User: Which surface of the target, 2-dehydro-3-deoxy-phosphogluconate aldolase from Zophobas morio, does this 84-residue minibinder cover?

Target: MSNIQKHFEEFSKSKISVIVRTNDYDHALKIIEGSAKGGIKFVEITLTIPNALKLIKEATTKFPDLAIGAGTVMNIAEAKESLEAGATYLVSPICDLELLR

Starting binder: SAAVKTLRRTVTVGGYEITVVGVVPADEATDPTLTVDAEVVDGVLTLDIELTRTVGDDVITRSKTLVIELPDIPTDIVQSEDNN

Here is the predicted structure of the unmutated complex.
Amino acid sequence: MSNIQKHFEEFSKSKISVIVRTNDYDHALKIIEGSAKGGIKFVEITLTIPNALKLIKEATTKFPDLAIGAGTVMNIAEAKESLEAGATYLVSPICDLELLR
Amino acid sequence: SAAVKTLRRTVTVGGYEITVVGVVPADEATDPTLTVDAEVVDGVLTLDIELTRTVGDDVITRSKTLVIELPDIPTDIVQSEDNN
């Protein structure tokens, strides 16, 4: 393997993502927009944000190249609602909900 | 799934928390660092993000610059480190 190929492979293994936690819907959307324009591919929207499910739906519509995750998912109903809104991954502080998709 | 090391930097501006997350392979990385340089000027929050790890003699760096237009954002920034 060439040194150039090795560096490209190692570069690709390092990931940067953003978690948005705020009580202001319009500011959350601006953070998501800035993240997308900055080349971030994964943005997590915590379900503690007012109208978080609507925000997930809007973000997935406006920024189709982002993978939008739902954070602070505490139960199966929240997991289901988040996936229905367009989230493609889930983060739970208390359990691994990835098996519920 | 492969084991990973997760580094976190949280920037708090007013009522907003923005957590930048860096993820690197746990088995191949030594001395990983995540830095976030945050500045607010005229309602614009700029985050200069750098995630660095060492693989053998090589330093592998990923960088992102986020420009976030937040009208009425306070100029007081609080940043914390949550390394794992």
């Amino acid at each position: 393997m060439s040194n150039i190929q090795k560096h490209f492979e190692e570069f690709s293994k390092s990931k940067i993502s953003v978690i948005v936690r705020t009580n202001d819907y319009d500011h959350a959307l601006k953070i998501i927009e800035g993240s997308a324009k900055g080349g971030i591919k994964f943005v997590e929207i915590t379900l503690t944000i007012p109208n978080a499910l609507k925000l997930i739906k809007e973000a997935t519509t406006k920024f189709p190249d982002l993978a939008i995750g739902a954070g602070t998912v505490m139960n199966i109903a929240e997991a289901k609602e988040s996936l229905e809104a367009g989230a493609t991954y889930l983060v739970s502080p208390i359990c691994d909900l990835e098996l519920l998709r | 799934s492969a084991a990973v090391k997760t580094l976190r930097r949280t920037v708090t501006v007013g009522g907003y928390e923005i957590t930048v997350v860096g993820v690197v392979p746990a088995d191949e990385a030594t001395d990983p660092t995540l830095t976030v340089d945050a500045e607010v000027v005229d309602g614009v929050l700029t985050l200069d993000i750098e995630l660095t790890r060492t693989v053998g003699d090589d330093v592998i760096t990923r960088s992102k610059t986020l420009v976030i237009e937040l009208p009425d954002i306070p100029t007081d920034i609080v940043q914390s480190e949550d390394n794992n």

Model: It covers the target's K15–R21 strand, the flanking helices and their connecting loops. All structures and binding outcomes here are computed, not measured.

User: Does E17Q with R62F retain, exceed or fall short of the starting binding?

Model: It is predicted to fall short. Binder Q17 loses the salt bridge to target R21, while F62 gives up arginine's hydrogen bonds to the backbone of target F11 and S14. Either loss could matter.

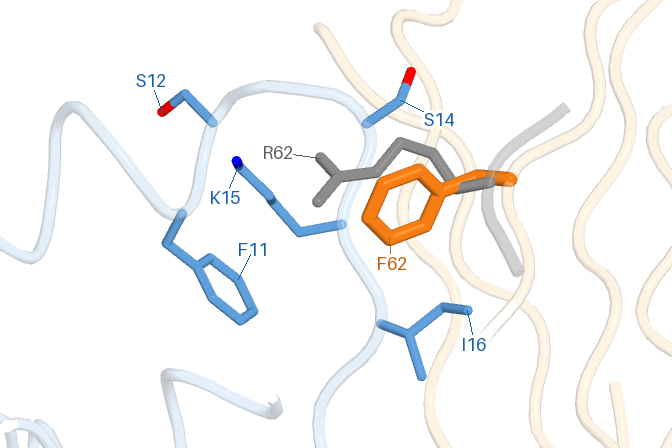
R62F near target F11 and S14, with the old side chain gray, the new orange and target residues blue. Only one of the repeated predictions is pictured each time, with dashes for its possible hydrogen bonds; some don't hold up in repeat predictions, and the text doesn't count them.

User: Is E17R with R62F likely to make the binder stickier?

Model: No, likely unchanged. Binder R17 also lacks the salt bridge, but adds backbone bonding to target T22, and F62 now rests against target K15 and I16. These gains may offset the losses.

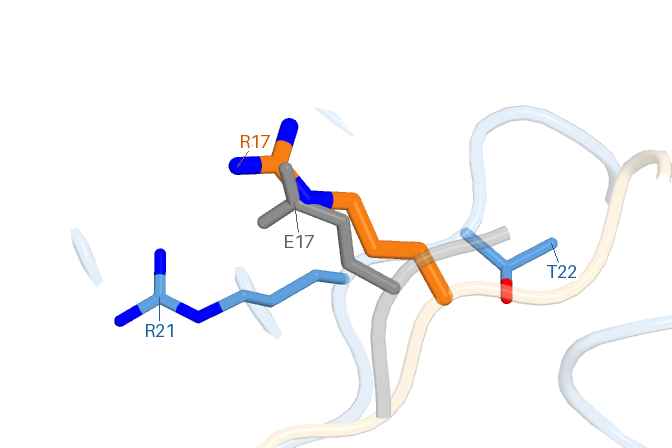
E17R beside target R21 and T22.

User: Does L66D improve recognition of the target?

Model: No, predicted recognition worsens sharply. Binder L66 nestles against target S35, G38 and I40; with aspartate, no reliable complex emerges. Burying a charge on this largely nonpolar patch is probably costly.

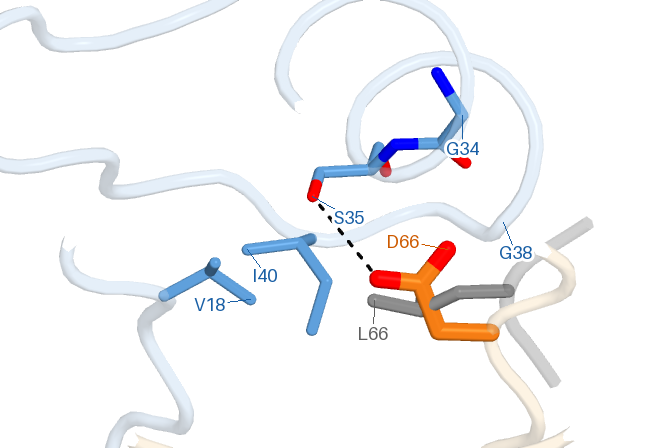
L66D near target S35, G38 and I40.

User: I'm considering ordering V23L with K64S. Does it bind better or worse?

Model: Far worse, by prediction. Binder L23 adds contact with target F11, but short S64 loses lysine's packing on target G39 and I40 and its hydrogen bond to the G39 backbone. Lost reach or a crowding leucine could be responsible.

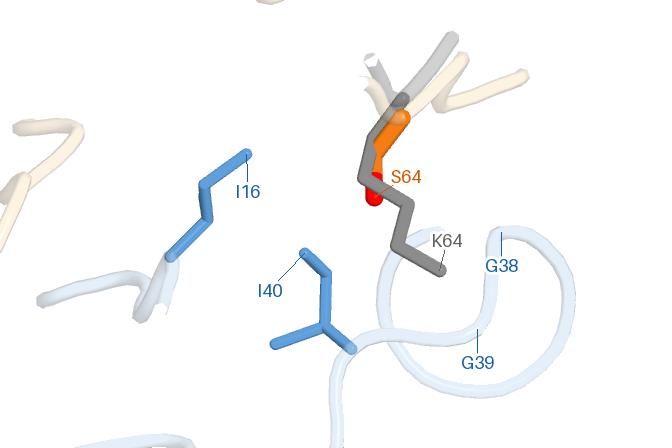
K64S near target G39 and I40.

User: Does Y16Q weaken or strengthen the grip?

Model: It strengthens the predicted grip, and this variant becomes the parent sequence. Binder Q16 still lies against target T22 and H27, but trades tyrosine's hydrogen bond to H27 for bonds to N23. A slimmer side chain may fit this polar corner more easily.

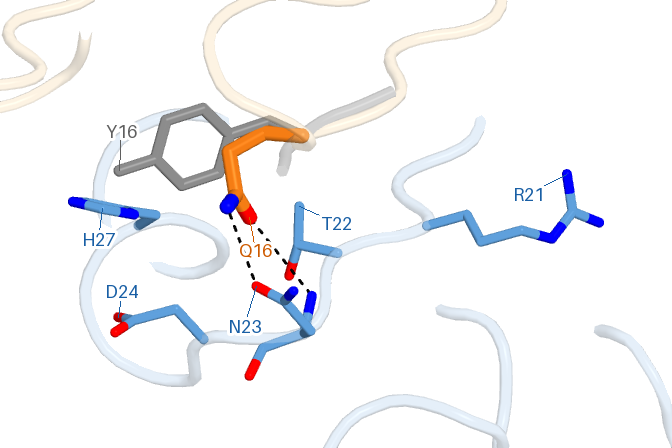
Y16Q near target T22, N23 and H27.

User: How does K64R compare with that parent sequence?

Model: It retains the predicted binding. Like lysine, binder R64 lies along target I16, G39 and I40 and bonds to the G39 backbone, as suits another long hydrogen-bond donor. The parent sequence keeps lysine.

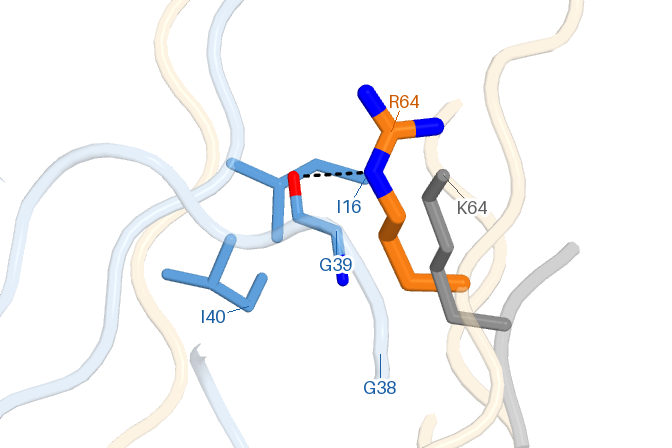
K64R near target I16, G39 and I40.

User: Is L66H with I73A likely to be stickier?

Model: No, likely far less sticky, with no dependable bound arrangement. Binder I73 only grazes target H27 in the parent sequence, so I suspect the polar ring replacing the well-packed L66, though the mutations aren't separated.

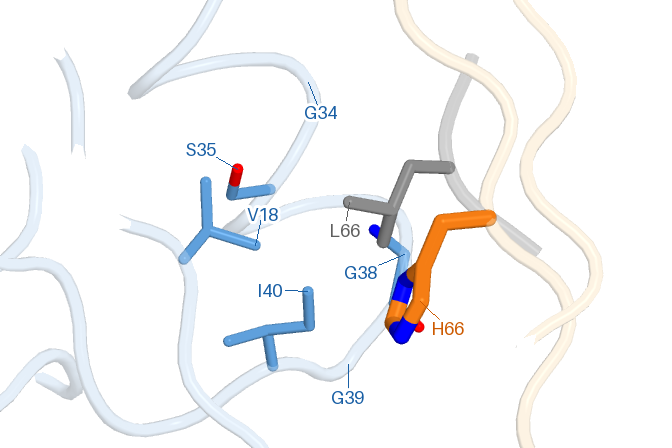
L66H near target S35, G38 and I40.

User: Does T19W confer better recognition?

Model: No, predicted recognition is unaffected. Binder W19 keeps the backbone pairing and packing with target I19 and also reaches target R21. The extra bulk fits without evident benefit, so threonine stays.

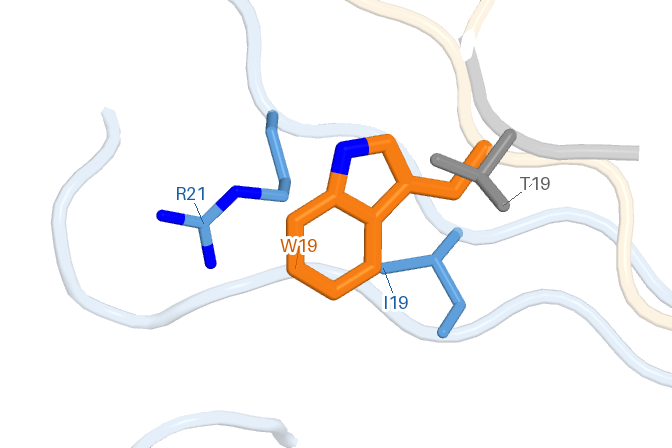
T19W beside target I19 and R21.

User: Would G15D with L70M bind better or worse?

Model: Better; predicted binding improves, and both mutations enter the parent sequence. Binder L70 touches only target H27, whereas flexible M70 spreads across H27, K30 and I31. Binder D15 brushes target R21–N23, and Q16 shifts its hydrogen bonds from N23 to T22 and H27. Broader helix packing may help, but neither mutation earns sole credit.

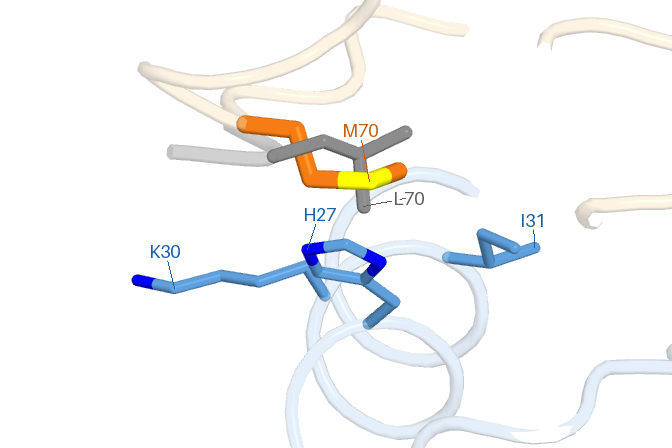
L70M near target H27, K30 and I31.

User: What does A3D with Q16D do to the grip?

Model: The modelled grip is essentially unchanged. Binder D16 preserves the hydrogen bonds to target T22 and H27, though it leaves I31, and position 3 has no lasting target contact either way. Neither mutation is kept.

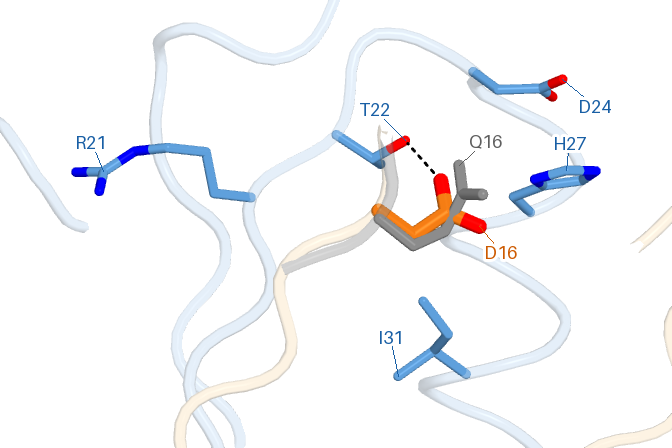
Q16D near target T22, H27 and I31.

User: Does V24P with R62Y match the parent sequence?

Model: It falls short in the prediction. Binder Y62 keeps a bond to the target S14 backbone but leaves F11, and binder K64 loses its bond to target G39. P24 drops valine's faint contacts and, lacking a backbone NH, may distort its strand. Either mutation could be at fault.

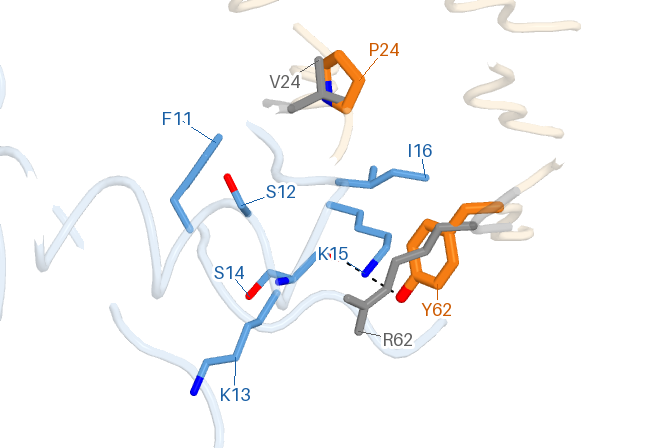
R62Y and V24P near target F11–I16.

User: Is E69D likely to add stickiness?

Model: No, it is likely unchanged. Both acids only skim target K30, so shortening this binder side chain alters little. Glutamate stays.

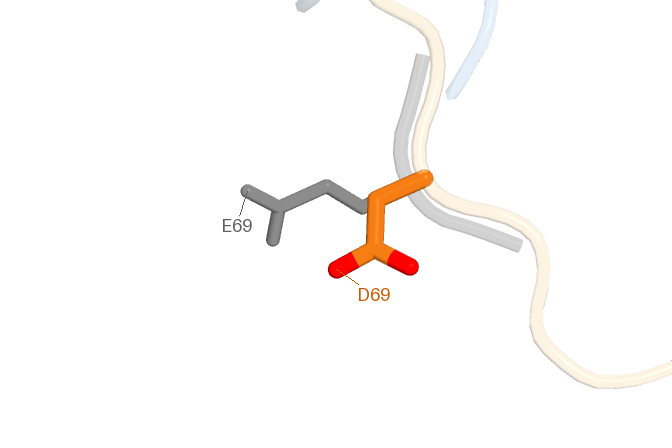
E69D, with no target residue close enough to draw.

User: Does T19I with R53Y improve recognition?

Model: No, computed recognition holds level, and neither is kept. Binder I19 meets target I19 as threonine does. Binder Y53 loses the salt bridge to target E10 but keeps hydrogen bonds to the E10 backbone and S14, suggesting the charge is dispensable.

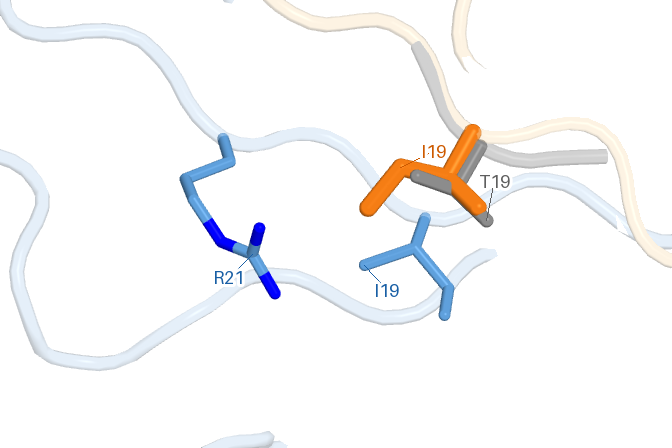
T19I beside target I19 and R21.

User: If I order V59S, should I expect better or worse binding?

Model: Neither; expect about the same. Binder V59 has only a glancing contact with target H7 and serine has no steady one, so little is lost. Valine remains.

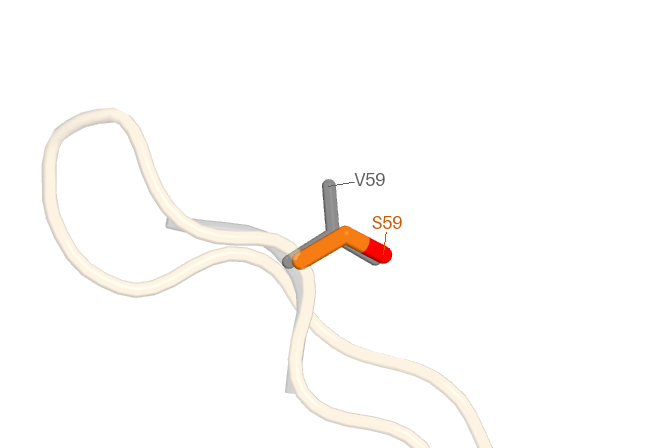
V59S, with no target residue near enough to show.

User: Does D15A with L66Y loosen or tighten the grip?

Model: It greatly loosens the predicted grip. Binder Y66 leaves target S35 and G38 for G39 and I40, while binder L51 loses its packing and K64 its bond to target G39. A15 gives up only light contacts, so the ring may be too bulky, though D15A could contribute.

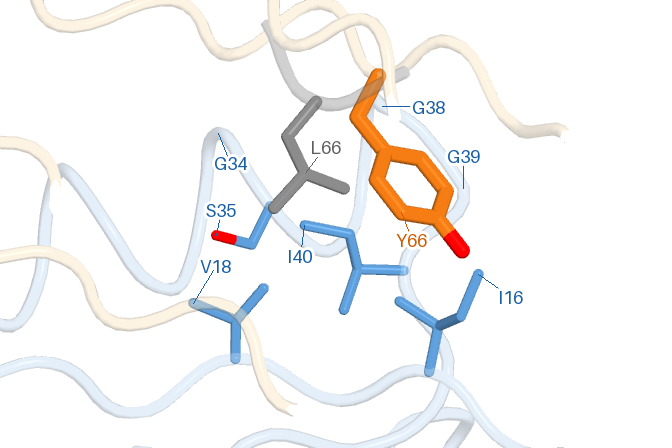
L66Y near target S35 and G38–I40.

User: Does Q16M retain, exceed or fall short of the parent sequence's binding?

Model: It is predicted to retain it. Binder M16 keeps the packing on target H27 and I31, while binder D15 takes over hydrogen bonding to T22 and H27, which may explain why glutamine's polar tip isn't missed. Q16 stays.

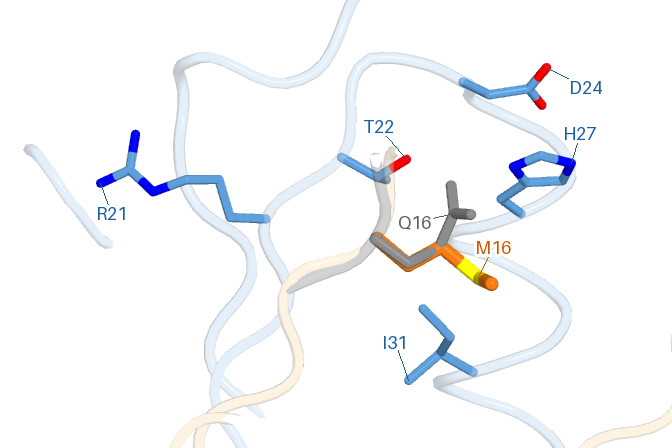
Q16M near target T22, H27 and I31.

User: Which design is best overall, and what does this target want?

Model: The best carries G15D, Y16Q and L70M, and is predicted to bind far better than the start.

Final binder: SAAVKTLRRTVTVGDQEITVVGVVPADEATDPTLTVDAEVVDGVLTLDIELTRTVGDDVITRSKTLVIEMPDIPTDIVQSEDNN

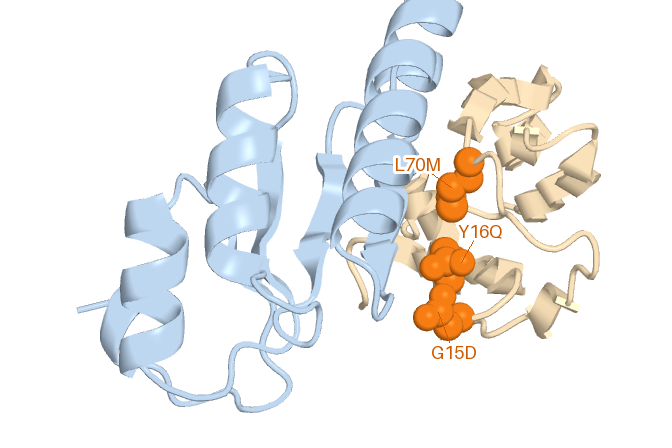
The final complex, target pale blue and binder pale orange, with side chains that differ from the start as orange spheres.

The predictions favor a binder strand whose residues 17, 19, 21 and 23 pair by backbone with target R21, I19, S17 and K15, leaving side-chain freedom at 19. Beside it, binder I18, I49, L51, I60 and I68 supply nonpolar packing.

They favor leucine at binder 66 against target S35, G38 and I40, and lysine or arginine at 64 to reach the G39 backbone. At 16, glutamine is preferred to tyrosine, with aspartate and methionine comparable alongside D15. The D15 and M70 pair is favored, with methionine covering target H27, K30 and I31.

Avoid charge at 66, and be wary of rings there or serine at 64, although those appear only in double mutants. Arginine is the safer choice at 62, where aromatic variants at best break even. Mutations at peripheral 59 and 69 offer no predicted gain.